# Editing a helical minibinder against an IrrE N-terminal-like protein

The target was an IrrE N-terminal-like domain-containing protein from Actinomycetes, possibly just one domain of it: MLTLKNKGGETVGITLNQLYQIAENAELNIIETPLNDDEMGYYDDSTHTILLDNTLNDRQKKCTLAHELVHAKHHDSNHDKRTEARTIRETANWLIDPLEYATIEQLYEGNGTLMALELDITMQVLDDYQHILASRF

The starting binder had 71 residues: MSEFERRLRALENEYERRMSSRSLGEMSRPARARAIAAGAALGLLQEAIENGDDESAERYISLIEKILEEL

Predicted structure:
């Protein structure tokens, strides 16, 4: 008998559909197309356009779209190291609710794979969030 | 040839003109993104025309025109 996750309450985090709605309300253009192997997404402020790699699964797409929306919110015209670090931090804090995180961490005893699945995020975003928590000290 | 097909051909010609002396590898990251975005949107426009989806066709034409101005 294996019970990975019985059920929880409804998700409290933002959804992929809500992110698409935010993009639409901000009059951003989203183009999903093959990108090169190193890129999952890109934001171009001059054309108000977000590119997403079209091979992303829904969880990857959610995290990537959120990342590009943070760039769009700031009207970023370049993606230097400082801008990317801010964007990574802001994205993780946007996608992860601290109360849900604490609950899920206790439930899965720090099992990152199960935590990321339950939080409906990528392992990368989970890792980013954990680095943020560690750096507060 | 339909009105949308004529507009598609005009946009394809403009895209090729702007790309004529460039390769993706030599372009800056923003320019490469715009070249990829315009190329993808031209494909989406072709699909919209084939499906008779005039609303989508108008949206893709507008988007391609905007991107090409920055390319």

The target site combined strand residues, including Asn29, Ile31, Thr33, Tyr42, Asp44 and Leu51, with loop residues such as Leu35, Glu39, Ser46 and Thr47. The binder faced it with helices 2 and 3. All structures and binding effects here were computed, not measured.

Each mutant was built on the best design so far, which I call the reference. Residues belong to the binder unless labelled as the target's.

## Helix 2 and the target's acidic residues

The first edit was Leu42 to Met, at a helix 2 position with no steady target contact. Taken alone, this mutant was predicted to bind about as tightly as the reference, which stayed. Met made no steady contact either, so the interface probably gained nothing.

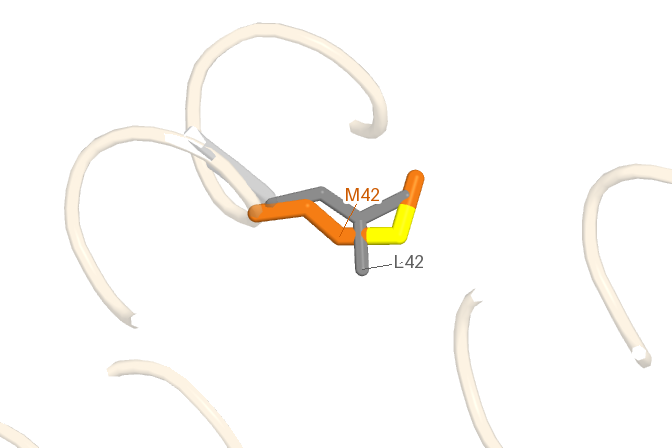
Leu42 to Met, with no target residue near enough to draw; close-ups show old side chains in gray, new ones in orange and target residues in blue. Only one of the repeated predictions is pictured each time, with dashes for its possible hydrogen bonds; some don't hold up in repeat predictions, and the text doesn't count them.

Arg32 to Leu replaced a residue that grazed target Asn36 and Glu39. Relative to the reference, the mutant was predicted to bind better, and the edit was carried forward. Leu only brushed target Asn36, so the contacts don't explain the gain.

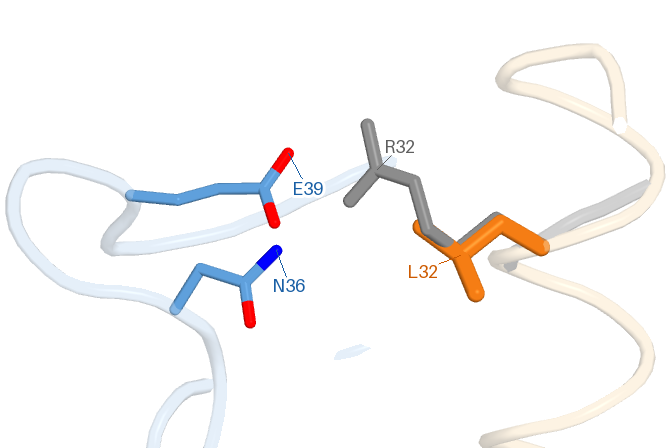
Arg32 to Leu, beside target Asn36 and Glu39.

Arg29 to Leu came with Leu63 to Asn on helix 3. Arg29 had formed a salt bridge with target Glu39 and rested on target Tyr42, while Leu63 lay against target Asn29 and Ile31. The pair greatly weakened predicted binding and was dropped. The mutant could not be placed reliably on the target. Losing either the charge pair or the hydrophobic contact could have been responsible.

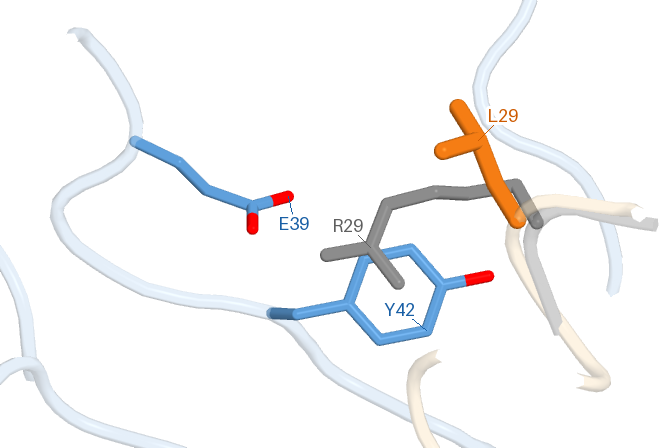
Arg29 to Leu, overlaid on the earlier design's pose, with target Glu39 and Tyr42.

Arg34 to Gln changed a side chain that lay against target Asp44, formed a salt bridge with it and hydrogen-bonded to target Ser46. This mutant was expected to bind less tightly than the reference and was set aside. Its pose was uncertain, but neutral Gln cannot form a salt bridge, a likely reason for the loss.

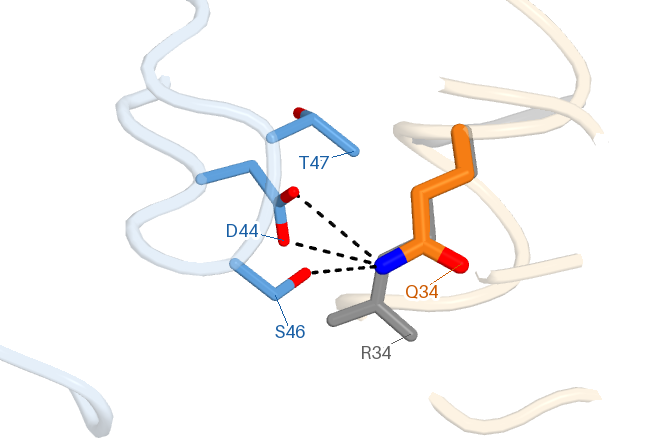
Arg34 to Gln, with target Asp44, Ser46 and Thr47.

Ala33 to Met enlarged a residue that touched only target Tyr42. Against the reference, predicted binding was far better, and this became the new reference. Met reached target Glu39, Tyr42 and Leu51, and Ala37 now also met target Leu51. The long, flexible, nonpolar side chain probably filled space that Ala had left empty.

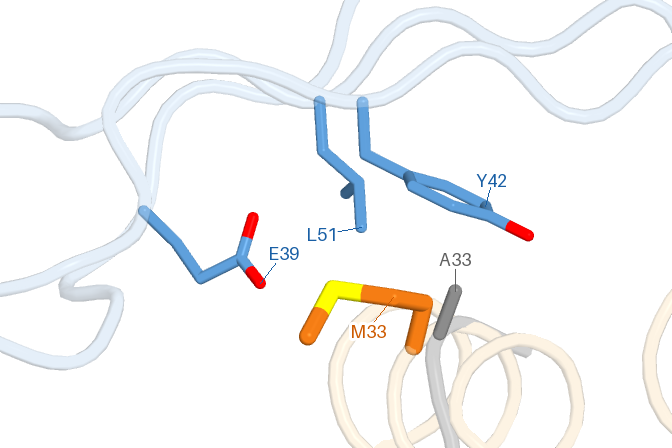
Ala33 to Met, among target Glu39, Tyr42 and Leu51.

## Helix 3 and the loop at target Ser46 and Thr47

Ala37 to Ser was combined with Ile67 to Leu. The old residues sat against target Leu51 and Thr47, respectively. Together the edits greatly weakened modelled binding, and neither was kept. Ser only skimmed target Ile31, Thr49 and Leu51. Leu67 still met target Thr47, but Glu70 lost its contact with target Ser46. A hydroxyl may have suited that largely nonpolar patch poorly, or Leu may have shifted helix 3.

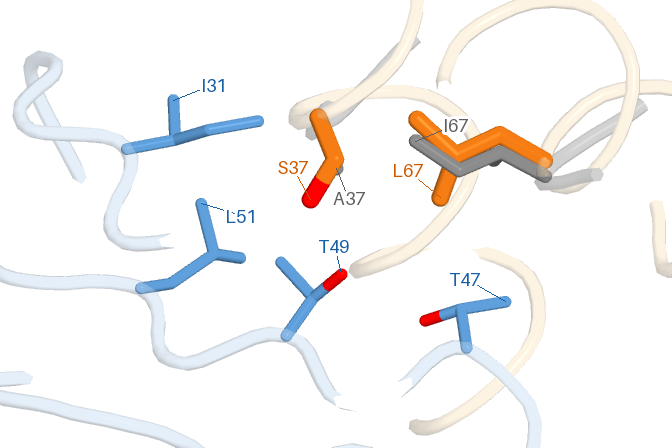
Ala37 to Ser and Ile67 to Leu, with target Ile31, Thr47, Thr49 and Leu51.

Next came Asn13 to Arg with Glu70 to Leu. Asn13, on helix 1, had no steady target contact, whereas Glu70 had leaned on target Ser46 and Thr47 in the starting design. The double mutant was predicted to bind more tightly than the reference, so both edits were carried forward. Arg13 stayed clear of the target, and Leu70 touched only target Ser46. Removing a negative charge near an acidic site may have helped, but neither edit was tested alone.

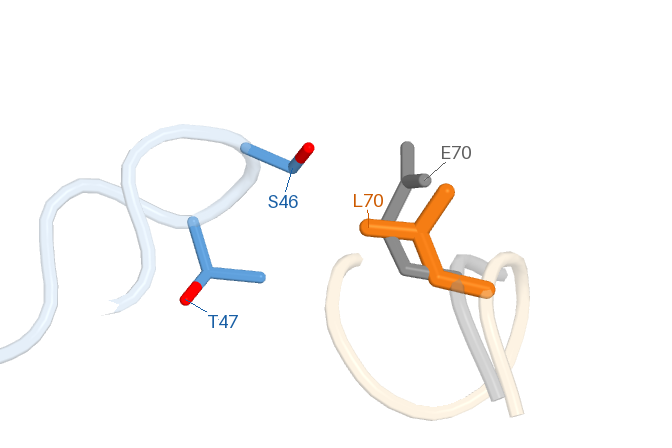
Glu70 to Leu, beside target Ser46 and Thr47.

## The binder's outer surface

Glu47 to Gln and Ser56 to Lys changed positions on helices 2 and 3 that lacked steady target contacts. Relative to the reference, the mutant was expected to bind about the same, and it was not adopted. Neither new residue engaged the target, which likely explains the result.

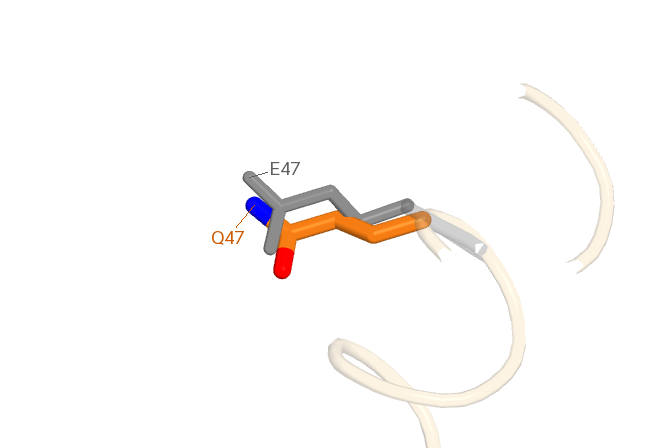
Glu47 to Gln, with no target residue close enough to show.

Glu47 to Gln was then tried by itself. It had essentially no effect on predicted binding, and the reference stood. Gln again made no steady contact, suggesting that charge mattered little here.

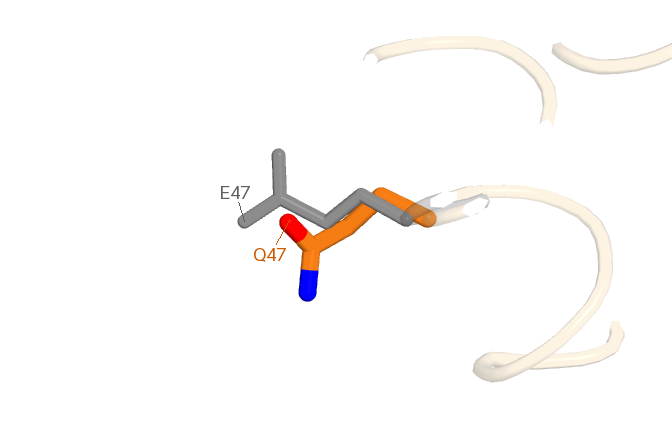
Glu47 to Gln as a single edit, with no target residue in drawing range.

## The face against the target's strands and loops

Ala41 to Asn altered a helix 2 residue in light contact with target Ile31. This mutant was expected to bind far less tightly than the reference and was discarded. Asn still just grazed target Ile31, while Arg34 lost its hydrogen bond to target Ser46. A larger, polar group beside a hydrophobic residue may have disturbed the seating of the helix.

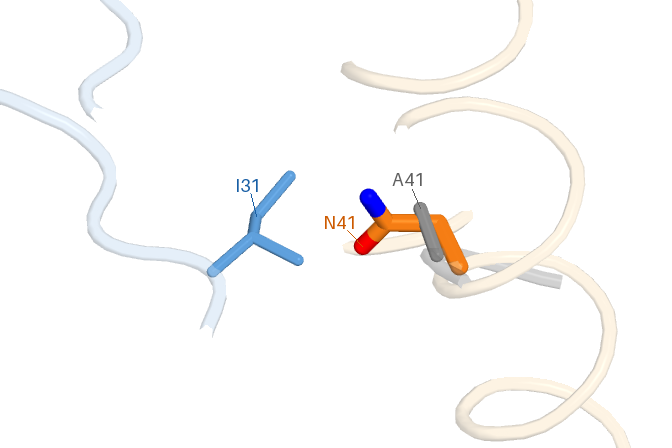
Ala41 to Asn, next to target Ile31.

Met33 to Ala reversed the earlier edit, removing the side chain that spanned target Glu39, Tyr42 and Leu51. Compared with the reference, computed binding was far worse, so Met stayed. Ala touched only target Tyr42, and Ala37 lost target Leu51. That mirrored the earlier gain and supported the space-filling explanation.

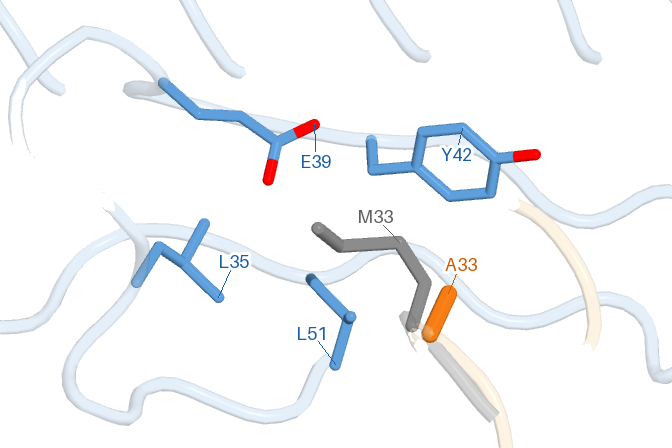
Met33 to Ala, with target Leu35, Glu39, Tyr42 and Leu51.

Leu63 to Glu changed a residue that by now rested on target Asn29. The edit sharply weakened predicted binding and was dropped. Glu kept that contact, so the contacts alone don't account for the loss. Partly burying a charge near target Ile31 may have been costly, and a need for a nonpolar residue would also fit the earlier mutant containing Asn63.

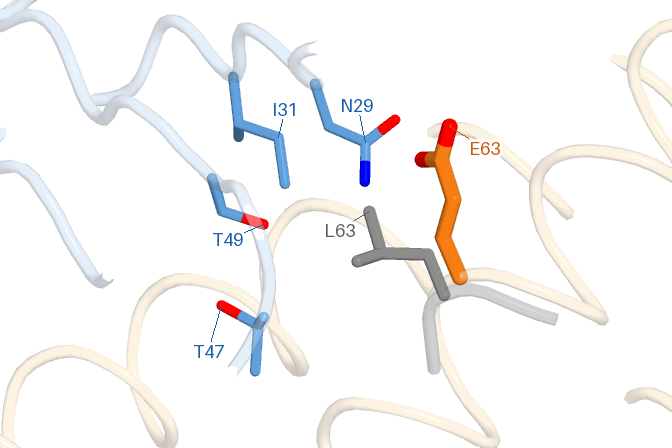
Leu63 to Glu, with target Asn29, Ile31, Thr47 and Thr49.

Arg34 to Lys revisited the residue bonded to target Asp44 and Ser46. Taken alone, it was predicted to bind about as tightly as the reference, and Arg was retained. Lys preserved both the salt bridge and the hydrogen bond. Set beside the Gln result, this suggested that positive charge mattered more than Arg's particular shape.

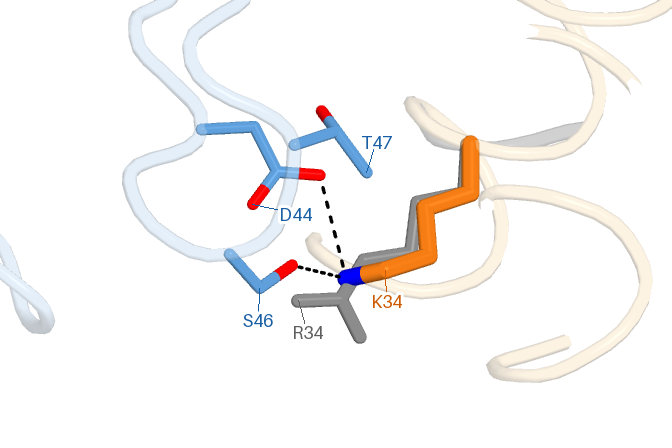
Arg34 to Lys, with target Asp44, Ser46 and Thr47.

Ile36 to Gly removed a side chain nestled against target Leu35. Relative to the reference, the mutant was predicted to bind far worse, and it was not kept. Gly only brushed target Thr33, although Leu63 regained target Ile31. The likely costs were the lost hydrophobic contact and Gly's tendency to destabilize helices.

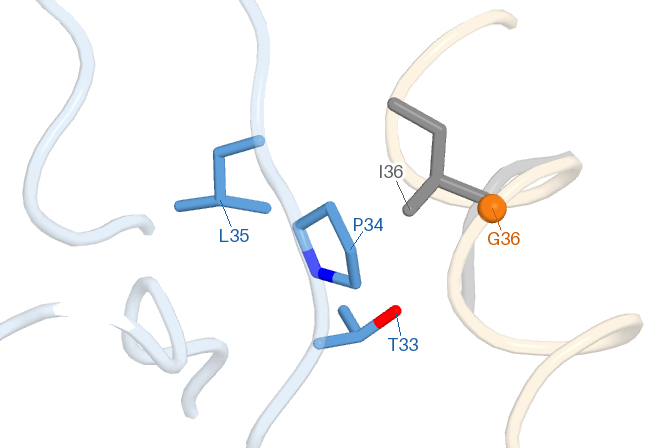
Ile36 to Gly, beside target Thr33, Pro34 and Leu35.

Met33 to Leu was paired with Ile36 to Val. Met had touched target Glu39, Tyr42 and Leu51, and Ile had touched target Leu35. The pair greatly weakened modelled binding, leaving the reference in place. Leu kept target Tyr42 and Leu51 but missed target Glu39, while Val merely skimmed target Thr33, Pro34 and Leu35. Both were still hydrophobic, so shorter reach was a plausible cause, though the blame could not be divided.

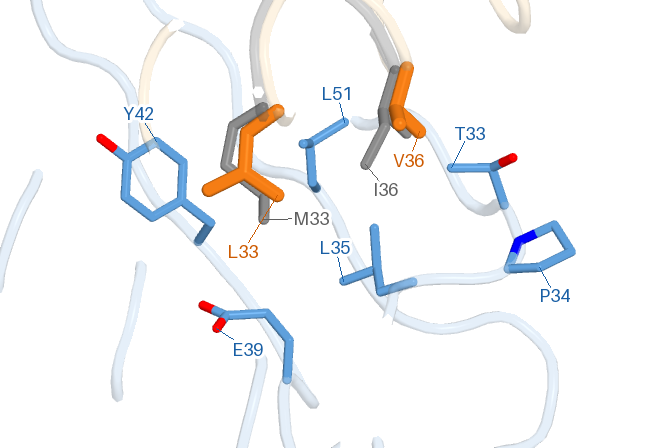
Met33 to Leu and Ile36 to Val, with target Thr33, Pro34, Leu35, Glu39, Tyr42 and Leu51.

## The outward side of helix 3

Ser62 to Asn and Glu65 to Arg replaced residues with no steady target contact. This mutant was expected to bind about as tightly as the reference and was not adopted. Neither new side chain engaged the target. Arg34 lost its hydrogen bond to target Ser46, hinting that this bond was dispensable and was not the main trouble with Asn41.

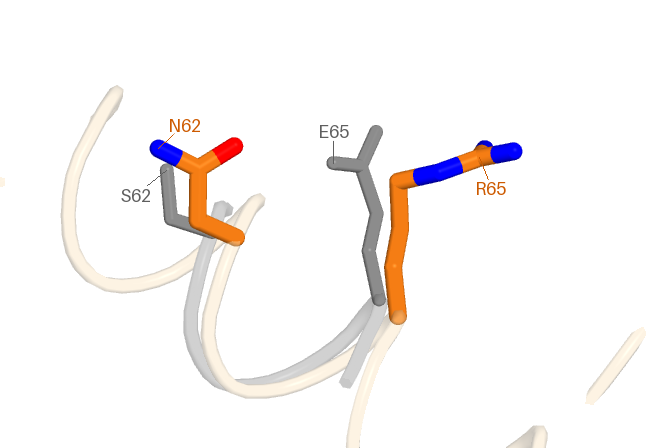
Ser62 to Asn and Glu65 to Arg, with no target residue near enough to draw.

## What this target wants from a binder

The best design carried Asn13 to Arg, Arg32 to Leu, Ala33 to Met and Glu70 to Leu. It had a confidently modelled interface and was predicted to bind far better than the start.

Its sequence was: MSEFERRLRALEREYERRMSSRSLGEMSRPALMRAIAAGAALGLLQEAIENGDDESAERYISLIEKILELL

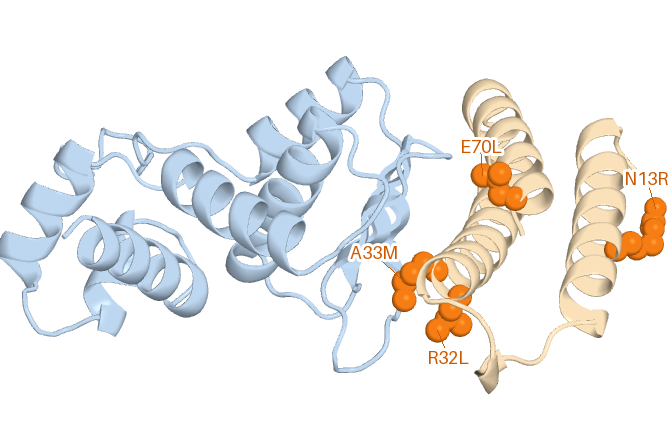
The final complex, with the target in pale blue, the binder in pale orange and side chains that differ from the start as orange spheres.

The predictions favored a close nonpolar fit along helix 2: a long Met at 33 reaching target Glu39, Tyr42 and Leu51, a full-sized Ile at 36 against target Leu35, and small Ala at 41. They also favored a positive charge at 34, either Arg or Lys, for target Asp44. On helix 3, they preferred Leu at 63 near target Asn29 and Ile31.

Support for Arg29, Ala37, Ile67 and Leu70 was less direct, since those positions changed only in pairs. Ala40 against target Thr33 and Lys66 against target Thr47 were never varied.

The predictions argued against shortening 33 or 36, neutralizing 34, putting a larger polar residue at 41 or placing a negative charge at 63. Edits confined to positions away from the target made little computed difference.